User: How does a small helical protein grip a site where greasy side chains lie beside acidic loops, covering the former without stranding the charges of the latter? The target is a thermonuclease family protein from Alphaproteobacteria.

Target sequence: MDGDTIWLEGINYRLEGYDTPEEYNNVCGGFAEIDLARAATARLVELLNQEDWEMKPVGRSDAHGRVLANLIVDGVDVGDILIREGLARAYPGGDEFWCS

Starting minibinder: MSEDEILARRYKGYIDRLREAIKKGDKKEAKKVYKEIVILMFLNPPPDADNPEIKKLFKEERRAKKKKKKLLNQ

Here is the predicted structure of the unmutated complex.
């Protein structure tokens, strides 16, 4: 698991527009990256516990067959929340700041 | 027991709890349990999503979600 991929009702969604640090594969920032990945995961759990969220598919799939979507919590894209809180980078193009 | 069998047992348990809440008309419990299902599957992605037991449970989740939606709209 990671902070940008979720199974819902038998569909594997990739949450578009952001990228989170890795805990298991392609770790480039050592234990600091792993700690941040766990924080991003925990934050997404908090957001999924809220009453008012919605999965919005964008009508495309990625190369891995995951359905691209935006997860909206209280009218705000989760990616924007995580980026603002220092738990994710904009994808593509955002600085992978945990790779130090 | 395999990772898929362990996951399937947990997943089925939550789906059964959701069905029972819906049967009782318990809107609060139904909302709570559905969120627990979503979080379970986020934290525990199925190692083999083509496993027949997991695929059956995906279908059961979809059916239960529809019934939850009907209950909450009453």
């Amino acid at each position: 698991m990671d902070g940008d991929t979720i199974w819902l009702e038998g569909i594997n969604y990739r949450l578009e527009g952001y990228d989170t640090p890795e805990e298991y594969n392609n770790v480039c920032g050592g234990f600091a990256e792993i700690d941040l990945a766990r924080a991003a995961t925990a934050r997404l759990v908090e957001l999924l516990n809220q009453e008012d969220w919605e999965m919005k598919p964008v009508g495309r799939s990625d190369a891995h067959g995951r359905v691209l979507a935006n997860l909206i919590v209280d009218g705000v894209d989760v990616g924007d929340i995580l980026i603002r809180e220092g738990l994710a980078r904009a994808y593509p193009g955002g600085d992978e700041f945990w790779c130090s | 027991m395999s990772e898929d069998e362990i996951l399937a047992r947990r997943y089925k348990g939550y789906i059964d709890r959701l069905r029972e809440a819906i049967k009782k008309g318990d809107k609060k419990e139904a909302k709570k349990v559905y969120k627990e299902i979503v979080i379970l599957m986020f934290l525990n992605p199925p190692p083999d999503a083509d496993n027949p037991e997991i695929k059956k449970l995906f279908k059961e989740e979809r059916r239960a979600k529809k019934k939850k939606k009907k209950l909450l709209n009453q």

Model: It needs a close nonpolar fit, with partners for the polar groups it covers. Every structure and binding effect here is inferred by computation, not observed. Each mutant is built from and compared with the reference, the best design so far. Changes always refer to binder residues.

User: Binder Lys65, in helix 3, lies against target Glu9 and forms a salt bridge with it. What happens to binding with p.Lys65Ile?

Model: It probably deteriorates sharply, and no reliable complex emerges. Branched isoleucine may be unable to lie along that acidic side chain as a long, flexible lysine does.

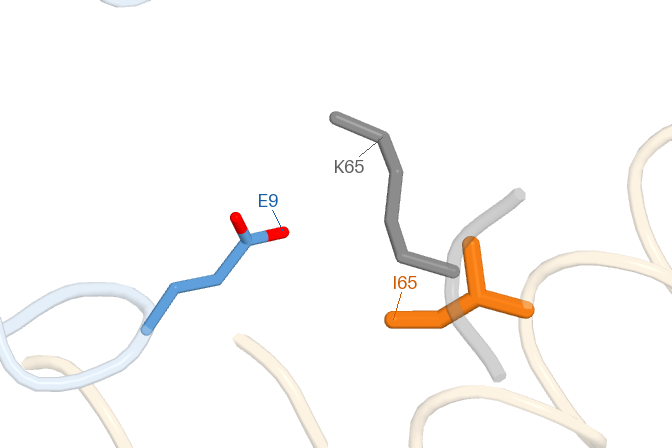
The p.Lys65Ile change near target Glu9, with the old side chain gray, the new one orange and target residues blue. In every panel, a dashed line is a polar contact in that particular model; the description keeps to bonds found in a majority of the models.

User: Binder Phe58, also in helix 3, rests on target Trp7 and Gly10. Would binding be better or worse after p.Phe58Glu?

Model: Much worse, the prediction says. Glutamate hydrogen-bonds to target Trp7 and still meets Gly10, but binder Glu61 loses its hydrogen bond to the target Glu9 backbone. A polar contact seems a poor substitute for the ring's broad face.

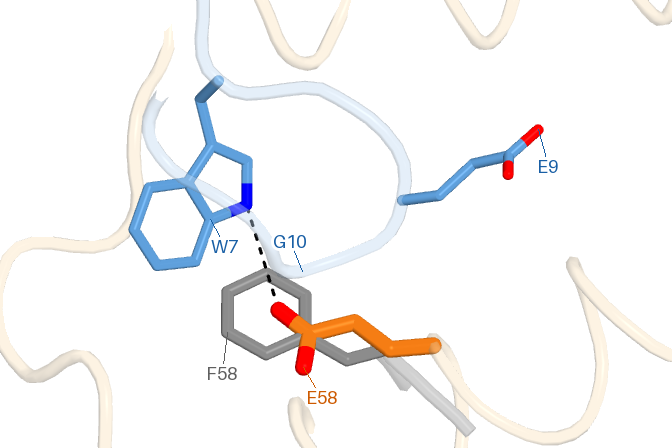
The p.Phe58Glu change with target Trp7, Glu9 and Gly10.

User: Binder Tyr14, in helix 1, has no consistent target contact. Does p.Tyr14Lys weaken binding?

Model: Yes, severely in the prediction, leaving the binder's placement uncertain. Contacts don't explain this; the ring may support the binder's own fold.

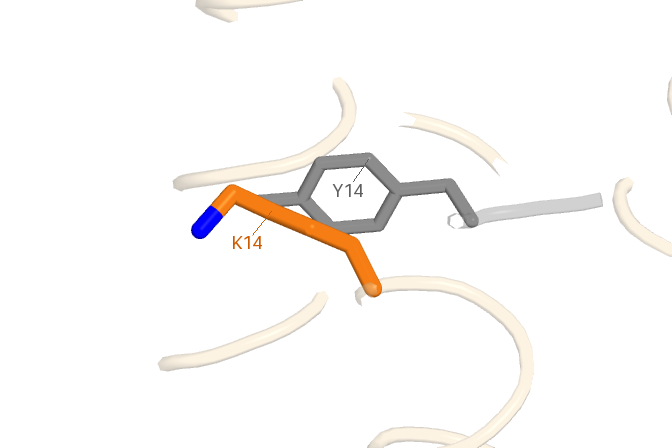
The p.Tyr14Lys change, with no target residue close enough to draw.

User: Binder Lys68, in helix 3, also lacks a lasting contact. Is p.Lys68Leu a stronger binder than the reference, or a weaker one?

Model: A stronger one, as modelled, and it becomes the reference. Leucine makes no regular target contact either, and binder Lys65 loses its salt bridge to target Glu9, so that bridge appears dispensable. The interface offers no explanation for the gain.

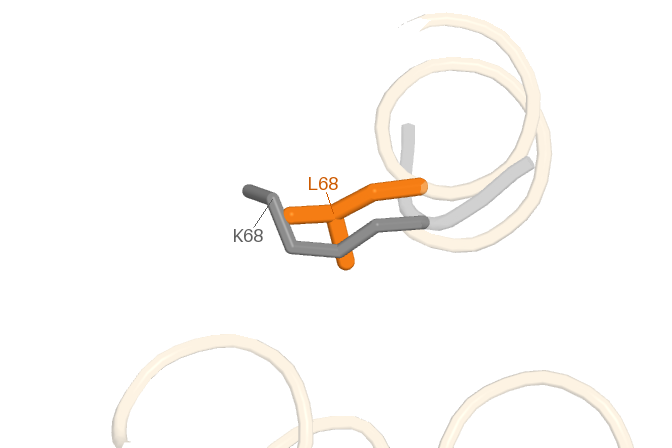
The p.Lys68Leu change, with no target residue near enough to show.

User: In binder helix 2, Val38 touches target Leu8, Leu48 and Trp53, while Phe42 touches target Asp2, Gly3, Ile6, Thr41, Leu44, Val45 and Leu48. Binder Lys56, in helix 3, has no steady partner. Is p.Val38Ala/p.Phe42Tyr/p.Lys56Arg a better binder?

Model: No, it is predicted to be far poorer, with no dependable arrangement. Alanine could leave a hydrophobic gap, though this mutant alone cannot separate the changes.

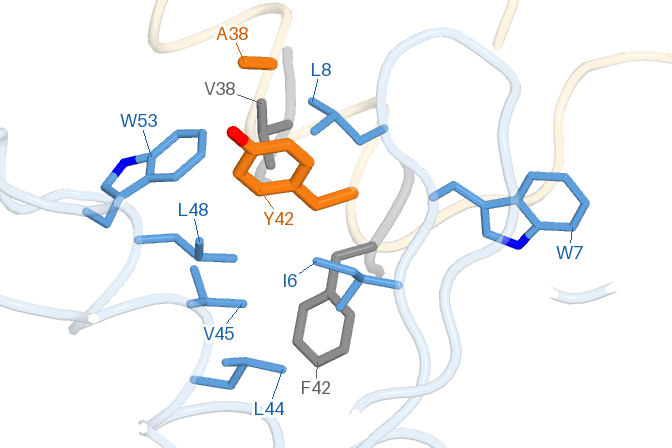
The p.Val38Ala/p.Phe42Tyr changes with target Ile6, Leu8, Leu48 and Trp53.

User: Binder Lys35, in helix 2, touches target Asn49 and hydrogen-bonds to its backbone. Binder Phe42 sits among those hydrophobic residues, and Ala49, in a binder loop, touches target Trp7. Does p.Lys35Phe/p.Phe42Tyr/p.Ala49Met improve binding?

Model: No, computed binding declines steeply, and the docking is unresolved. Phenylalanine cannot supply lysine's hydrogen bond, and methionine might crowd target Trp7, but neither effect is isolated.

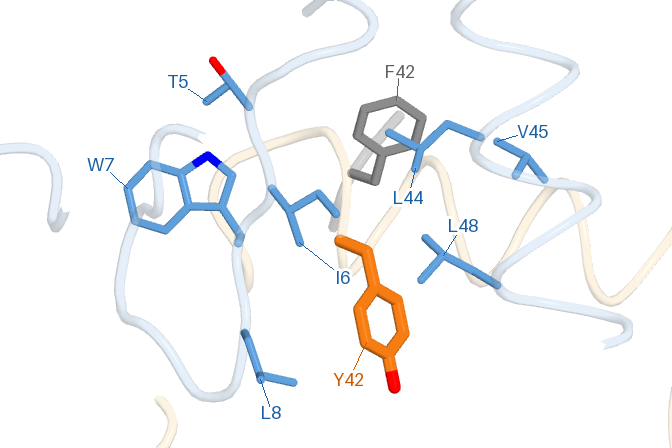
The p.Phe42Tyr change with target Ile6, Leu44, Val45 and Leu48.

User: Binder Gly13, in helix 1, makes no stable target contact. What happens with p.Gly13Ala?

Model: Binding probably stays level, so the reference stands. Alanine stays off the interface too. A salt bridge appears between binder Lys31 and target Glu51, without evident benefit.

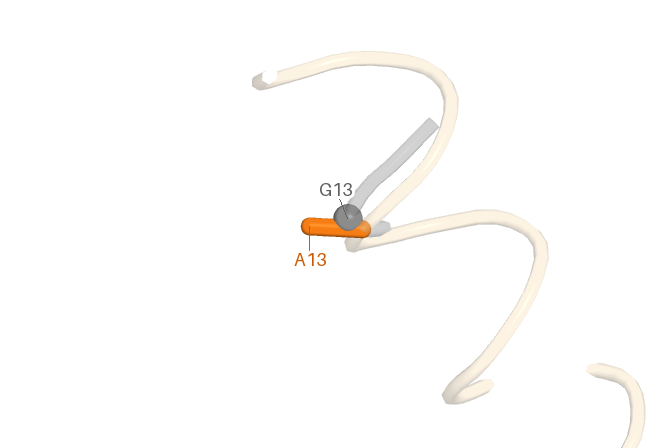
The p.Gly13Ala change, with no target residue within drawing range.

User: Binder Ser2, near the chain's start, has no regular partner. Binder Lys35 bonds to target Asn49, and binder Ile39, in helix 2, covers target Val45 and Leu48. Is binding better or worse after p.Ser2Asn/p.Lys35Ala/p.Ile39Lys?

Model: Far worse, apparently, with no convincing complex predicted. Removing a hydrogen bond and placing a charge against nonpolar residues could both contribute.

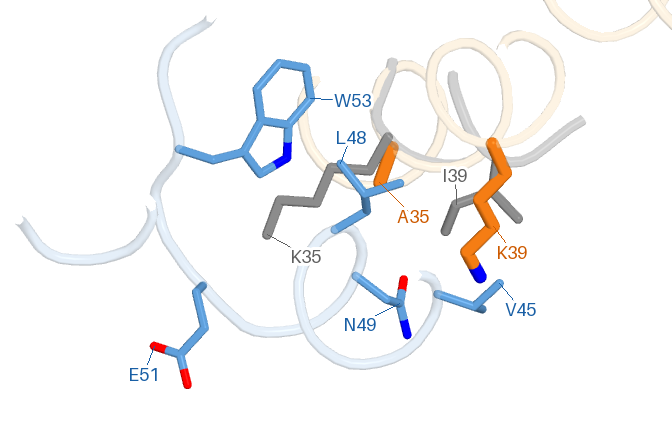
The p.Lys35Ala/p.Ile39Lys changes, overlaid on the reference pose, with target Val45, Leu48 and Asn49.

User: Binder Glu61, in helix 3, touches target Glu9 and hydrogen-bonds to its backbone, despite their like charges. Does p.Glu61Ala weaken binding?

Model: Yes, it is expected to weaken it greatly, and no trustworthy pose results. The backbone bond may be worth more than the repulsion costs.

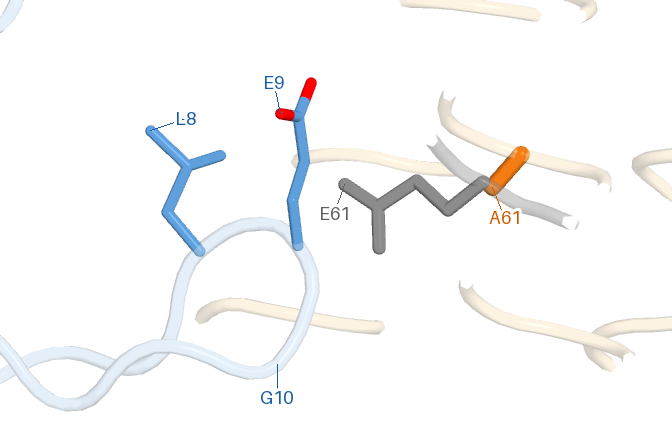
The p.Glu61Ala change with target Leu8, Glu9 and Gly10.

User: Binder Ile39 covers target Val45 and Leu48. Is p.Ile39Val stronger or weaker than the reference?

Model: Neither; it is predicted to bind equivalently and is not kept. Valine retains target Val45 but no longer reaches Leu48. A smaller branched, nonpolar side chain seems sufficient.

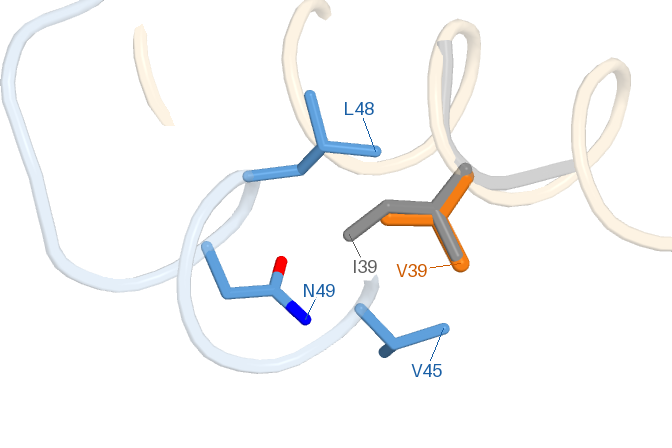
The p.Ile39Val change with target Val45, Leu48 and Asn49.

User: Back to binder Phe58, against target Trp7 and Gly10: is p.Phe58Arg a better binder?

Model: No, a much poorer one by prediction, with no clear docking. Arginine can stack on tryptophan, but this spot appears to suit neither charge.

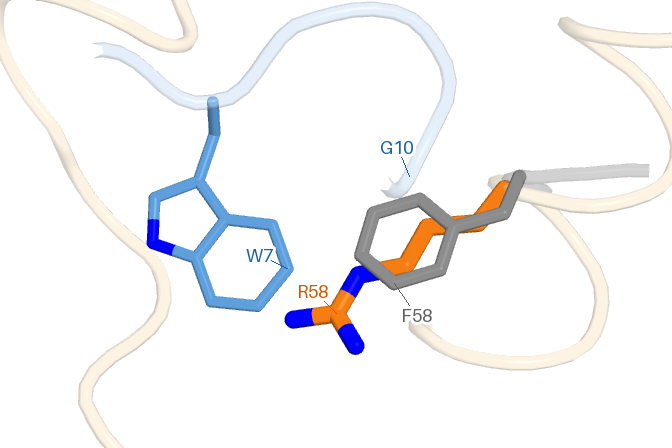
The p.Phe58Arg change with target Trp7 and Gly10.

User: Binder Ile39 touches target Val45 and Leu48, while binder Glu61 and its helix neighbor Arg62 both touch target Glu9 and bond to its backbone. Does p.Ile39Leu/p.Glu61Lys/p.Arg62Leu improve binding?

Model: No, modelled binding falls heavily, and the complex is ill-defined. Lysine offers an opposite charge to target Glu9, yet the mutant replaces both side chains that hold that backbone. This is a plausible cause, though the changes are entangled.

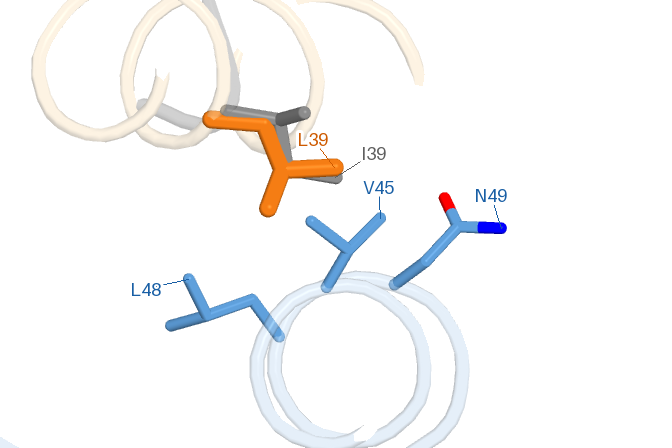
The p.Ile39Leu change, superimposed on the reference pose, with target Val45, Leu48 and Asn49.

User: Binder Val38 nestles among target Leu8, Leu48 and Trp53. What happens with p.Val38Thr?

Model: Binding probably deteriorates badly, with no credible placement. Threonine has nearly valine's shape, which suggests that the trouble is burying a hydroxyl among hydrophobic side chains.

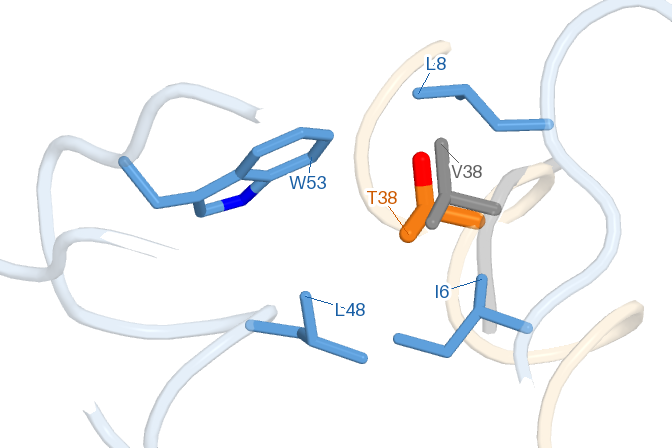
The p.Val38Thr change, set on the reference pose, with target Ile6, Leu8, Leu48 and Trp53.

User: Would binding be better or worse with p.Phe58Leu, where the binder's ring meets target Trp7 and Gly10?

Model: Much worse, as computed. Leucine touches both and also target Glu9, and binder Lys65 regains its salt bridge. However, binder Val38 loses target Leu48, and binder Glu61 loses its backbone bond. Hydrophobicity alone seems insufficient; the flat ring may position the surrounding contacts.

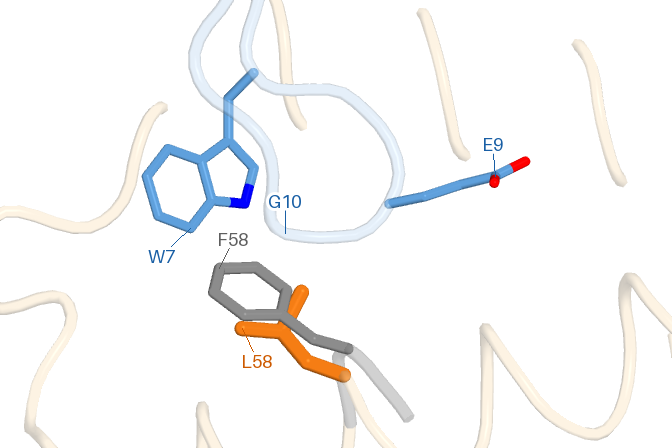
The p.Phe58Leu change with target Trp7, Glu9 and Gly10.

User: Does p.Glu61Leu weaken binding? It replaces the binder glutamate that touches target Glu9 and bonds to its backbone.

Model: Yes, a large loss is predicted. Leucine still touches target Glu9 but cannot make the hydrogen bond, and binder Lys35 lets go of target Asn49. With alanine also faring badly, the polar group probably matters more than bulk.

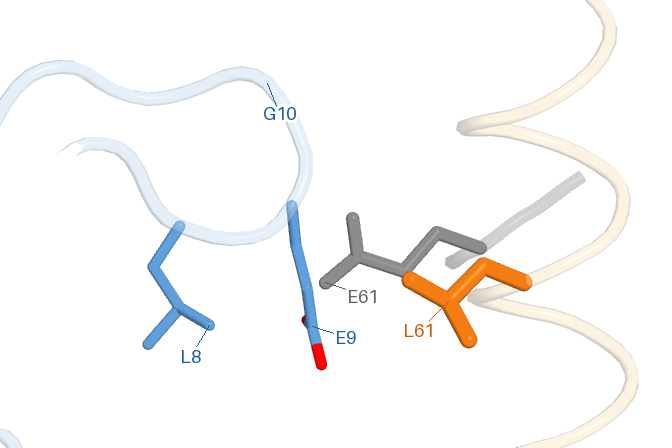
The p.Glu61Leu change with target Leu8, Glu9 and Gly10.

User: Binder Asp4, in helix 1, and binder Lys56 have no persistent contacts. Binder Phe42 reaches from target Asp2, Gly3 and Ile6 across to Thr41, Leu44, Val45 and Leu48. Is p.Asp4Gln/p.Phe42Tyr/p.Lys56Arg stronger or weaker?

Model: Stronger, in the prediction, and it becomes the reference. Tyrosine gives up target Asp2, Gly3 and Ile6, keeps the helical contacts, and hydrogen-bonds to the target's Asp4. Binder Lys31 pairs with target Glu51, while binder Gln4 and Arg56 stay off the interface. The hydroxyl may help, but no change earns sole credit, and both earlier Tyr42 mutants fared badly with other companions.

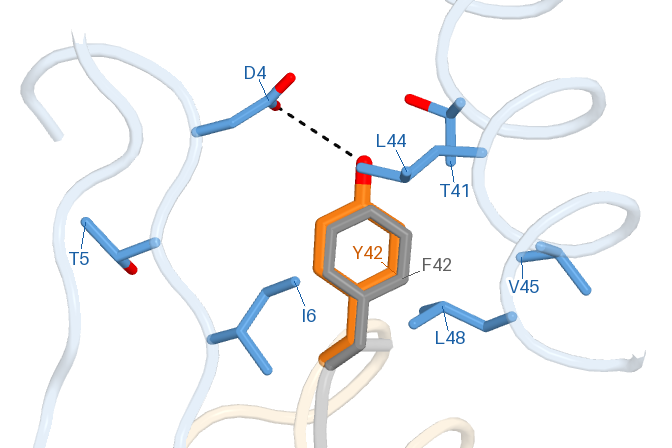
The p.Phe42Tyr change with target Asp4, Thr41, Leu44, Val45 and Leu48.

User: Binder Val38 still contacts target Leu8, Leu48 and Trp53. Is p.Val38Ala alone a better binder?

Model: No, it is expected to be far poorer, without a settled binding mode. Alanine presumably underfills the pocket. Since this reference already carries Tyr42 and Arg56, the same change could account for the earlier loss in their company.

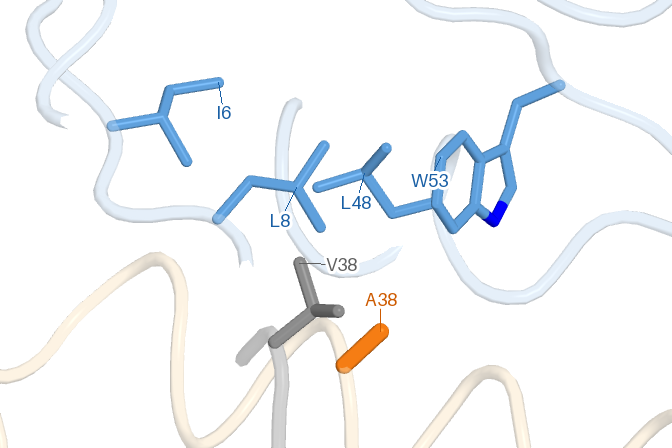
The p.Val38Ala change with target Ile6, Leu8, Leu48 and Trp53.

User: Binder Ile39 now touches target Val45, Leu48 and Asn49. Pro45, in the binder's loop, grazes target Met1 and Trp7, and binder Phe58 rests on target Trp7 and Gly10. Does p.Ile39Tyr/p.Pro45Gln/p.Phe58Tyr improve binding?

Model: No, predicted binding drops sharply, and the pose is doubtful. Crowding by either tyrosine or a looser loop could be responsible.

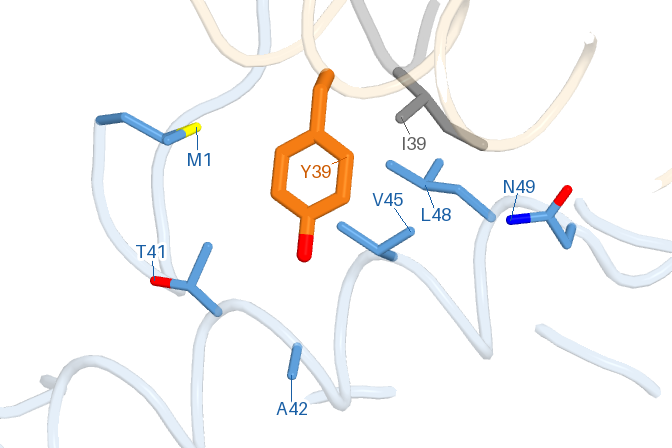
The p.Ile39Tyr change with target Val45, Leu48 and Asn49.

User: Binder Pro46, in the same loop, lies against target Trp7. What happens with p.Pro46Asp?

Model: Binding probably deteriorates. Aspartate only brushes target Trp7, although binder Pro47 now touches it and the binder Pro45 backbone hydrogen-bonds to it. These apparently fail to replace proline's nonpolar contact and stiffness.

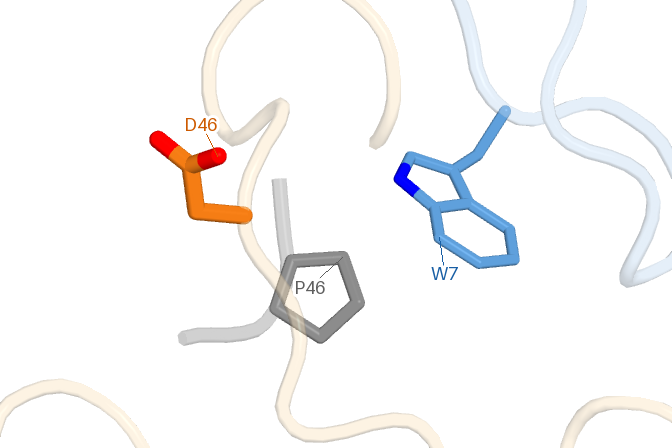
The p.Pro46Asp change with target Trp7.

User: Which design is best overall, and what does this target want?

Model: The best carries p.Asp4Gln/p.Phe42Tyr/p.Lys56Arg/p.Lys68Leu. Its interface is confidently modelled, and it is predicted to bind far better than the starting design.

Final sequence: MSEQEILARRYKGYIDRLREAIKKGDKKEAKKVYKEIVILMYLNPPPDADNPEIKRLFKEERRAKKKLKKLLNQ

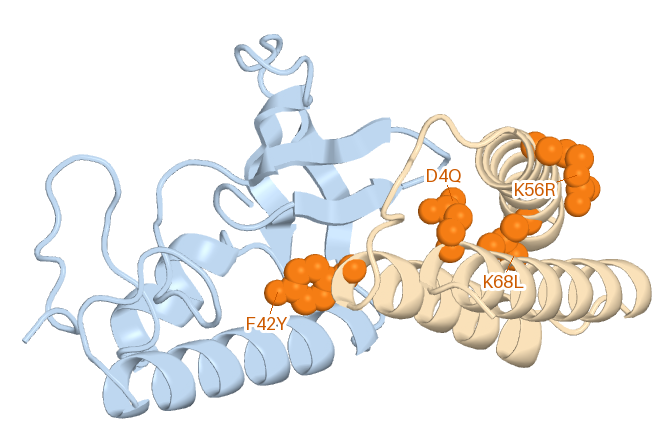
The final complex, with the target pale blue, the binder pale orange and side chains that differ from the start as orange spheres.

The predictions favor a hydrophobic center on binder helix 2. That means valine at 38 against target Leu8, Leu48 and Trp53, isoleucine or valine at 39 against target Val45, and an aromatic ring at 42. Tyrosine there, in the final combination, also reaches target Asp4. Around target Trp7, they favor binder Phe58 and Pro46.

At the polar edge, they favor binder Glu61 bonding to the target Glu9 backbone, with Lys65 alongside. The final design also keeps binder Tyr34 and Arg62 bonded to target Glu9, and binder Lys35 to target Asn49, though their individual worth is untested.

They argue against a smaller or polar residue at binder position 38, a charge or leucine at 58, aspartate at 46, and nonpolar replacements at 61 or 65. Even away from the interface, they favor keeping binder Tyr14 over lysine, and Leu68 over the original Lys68.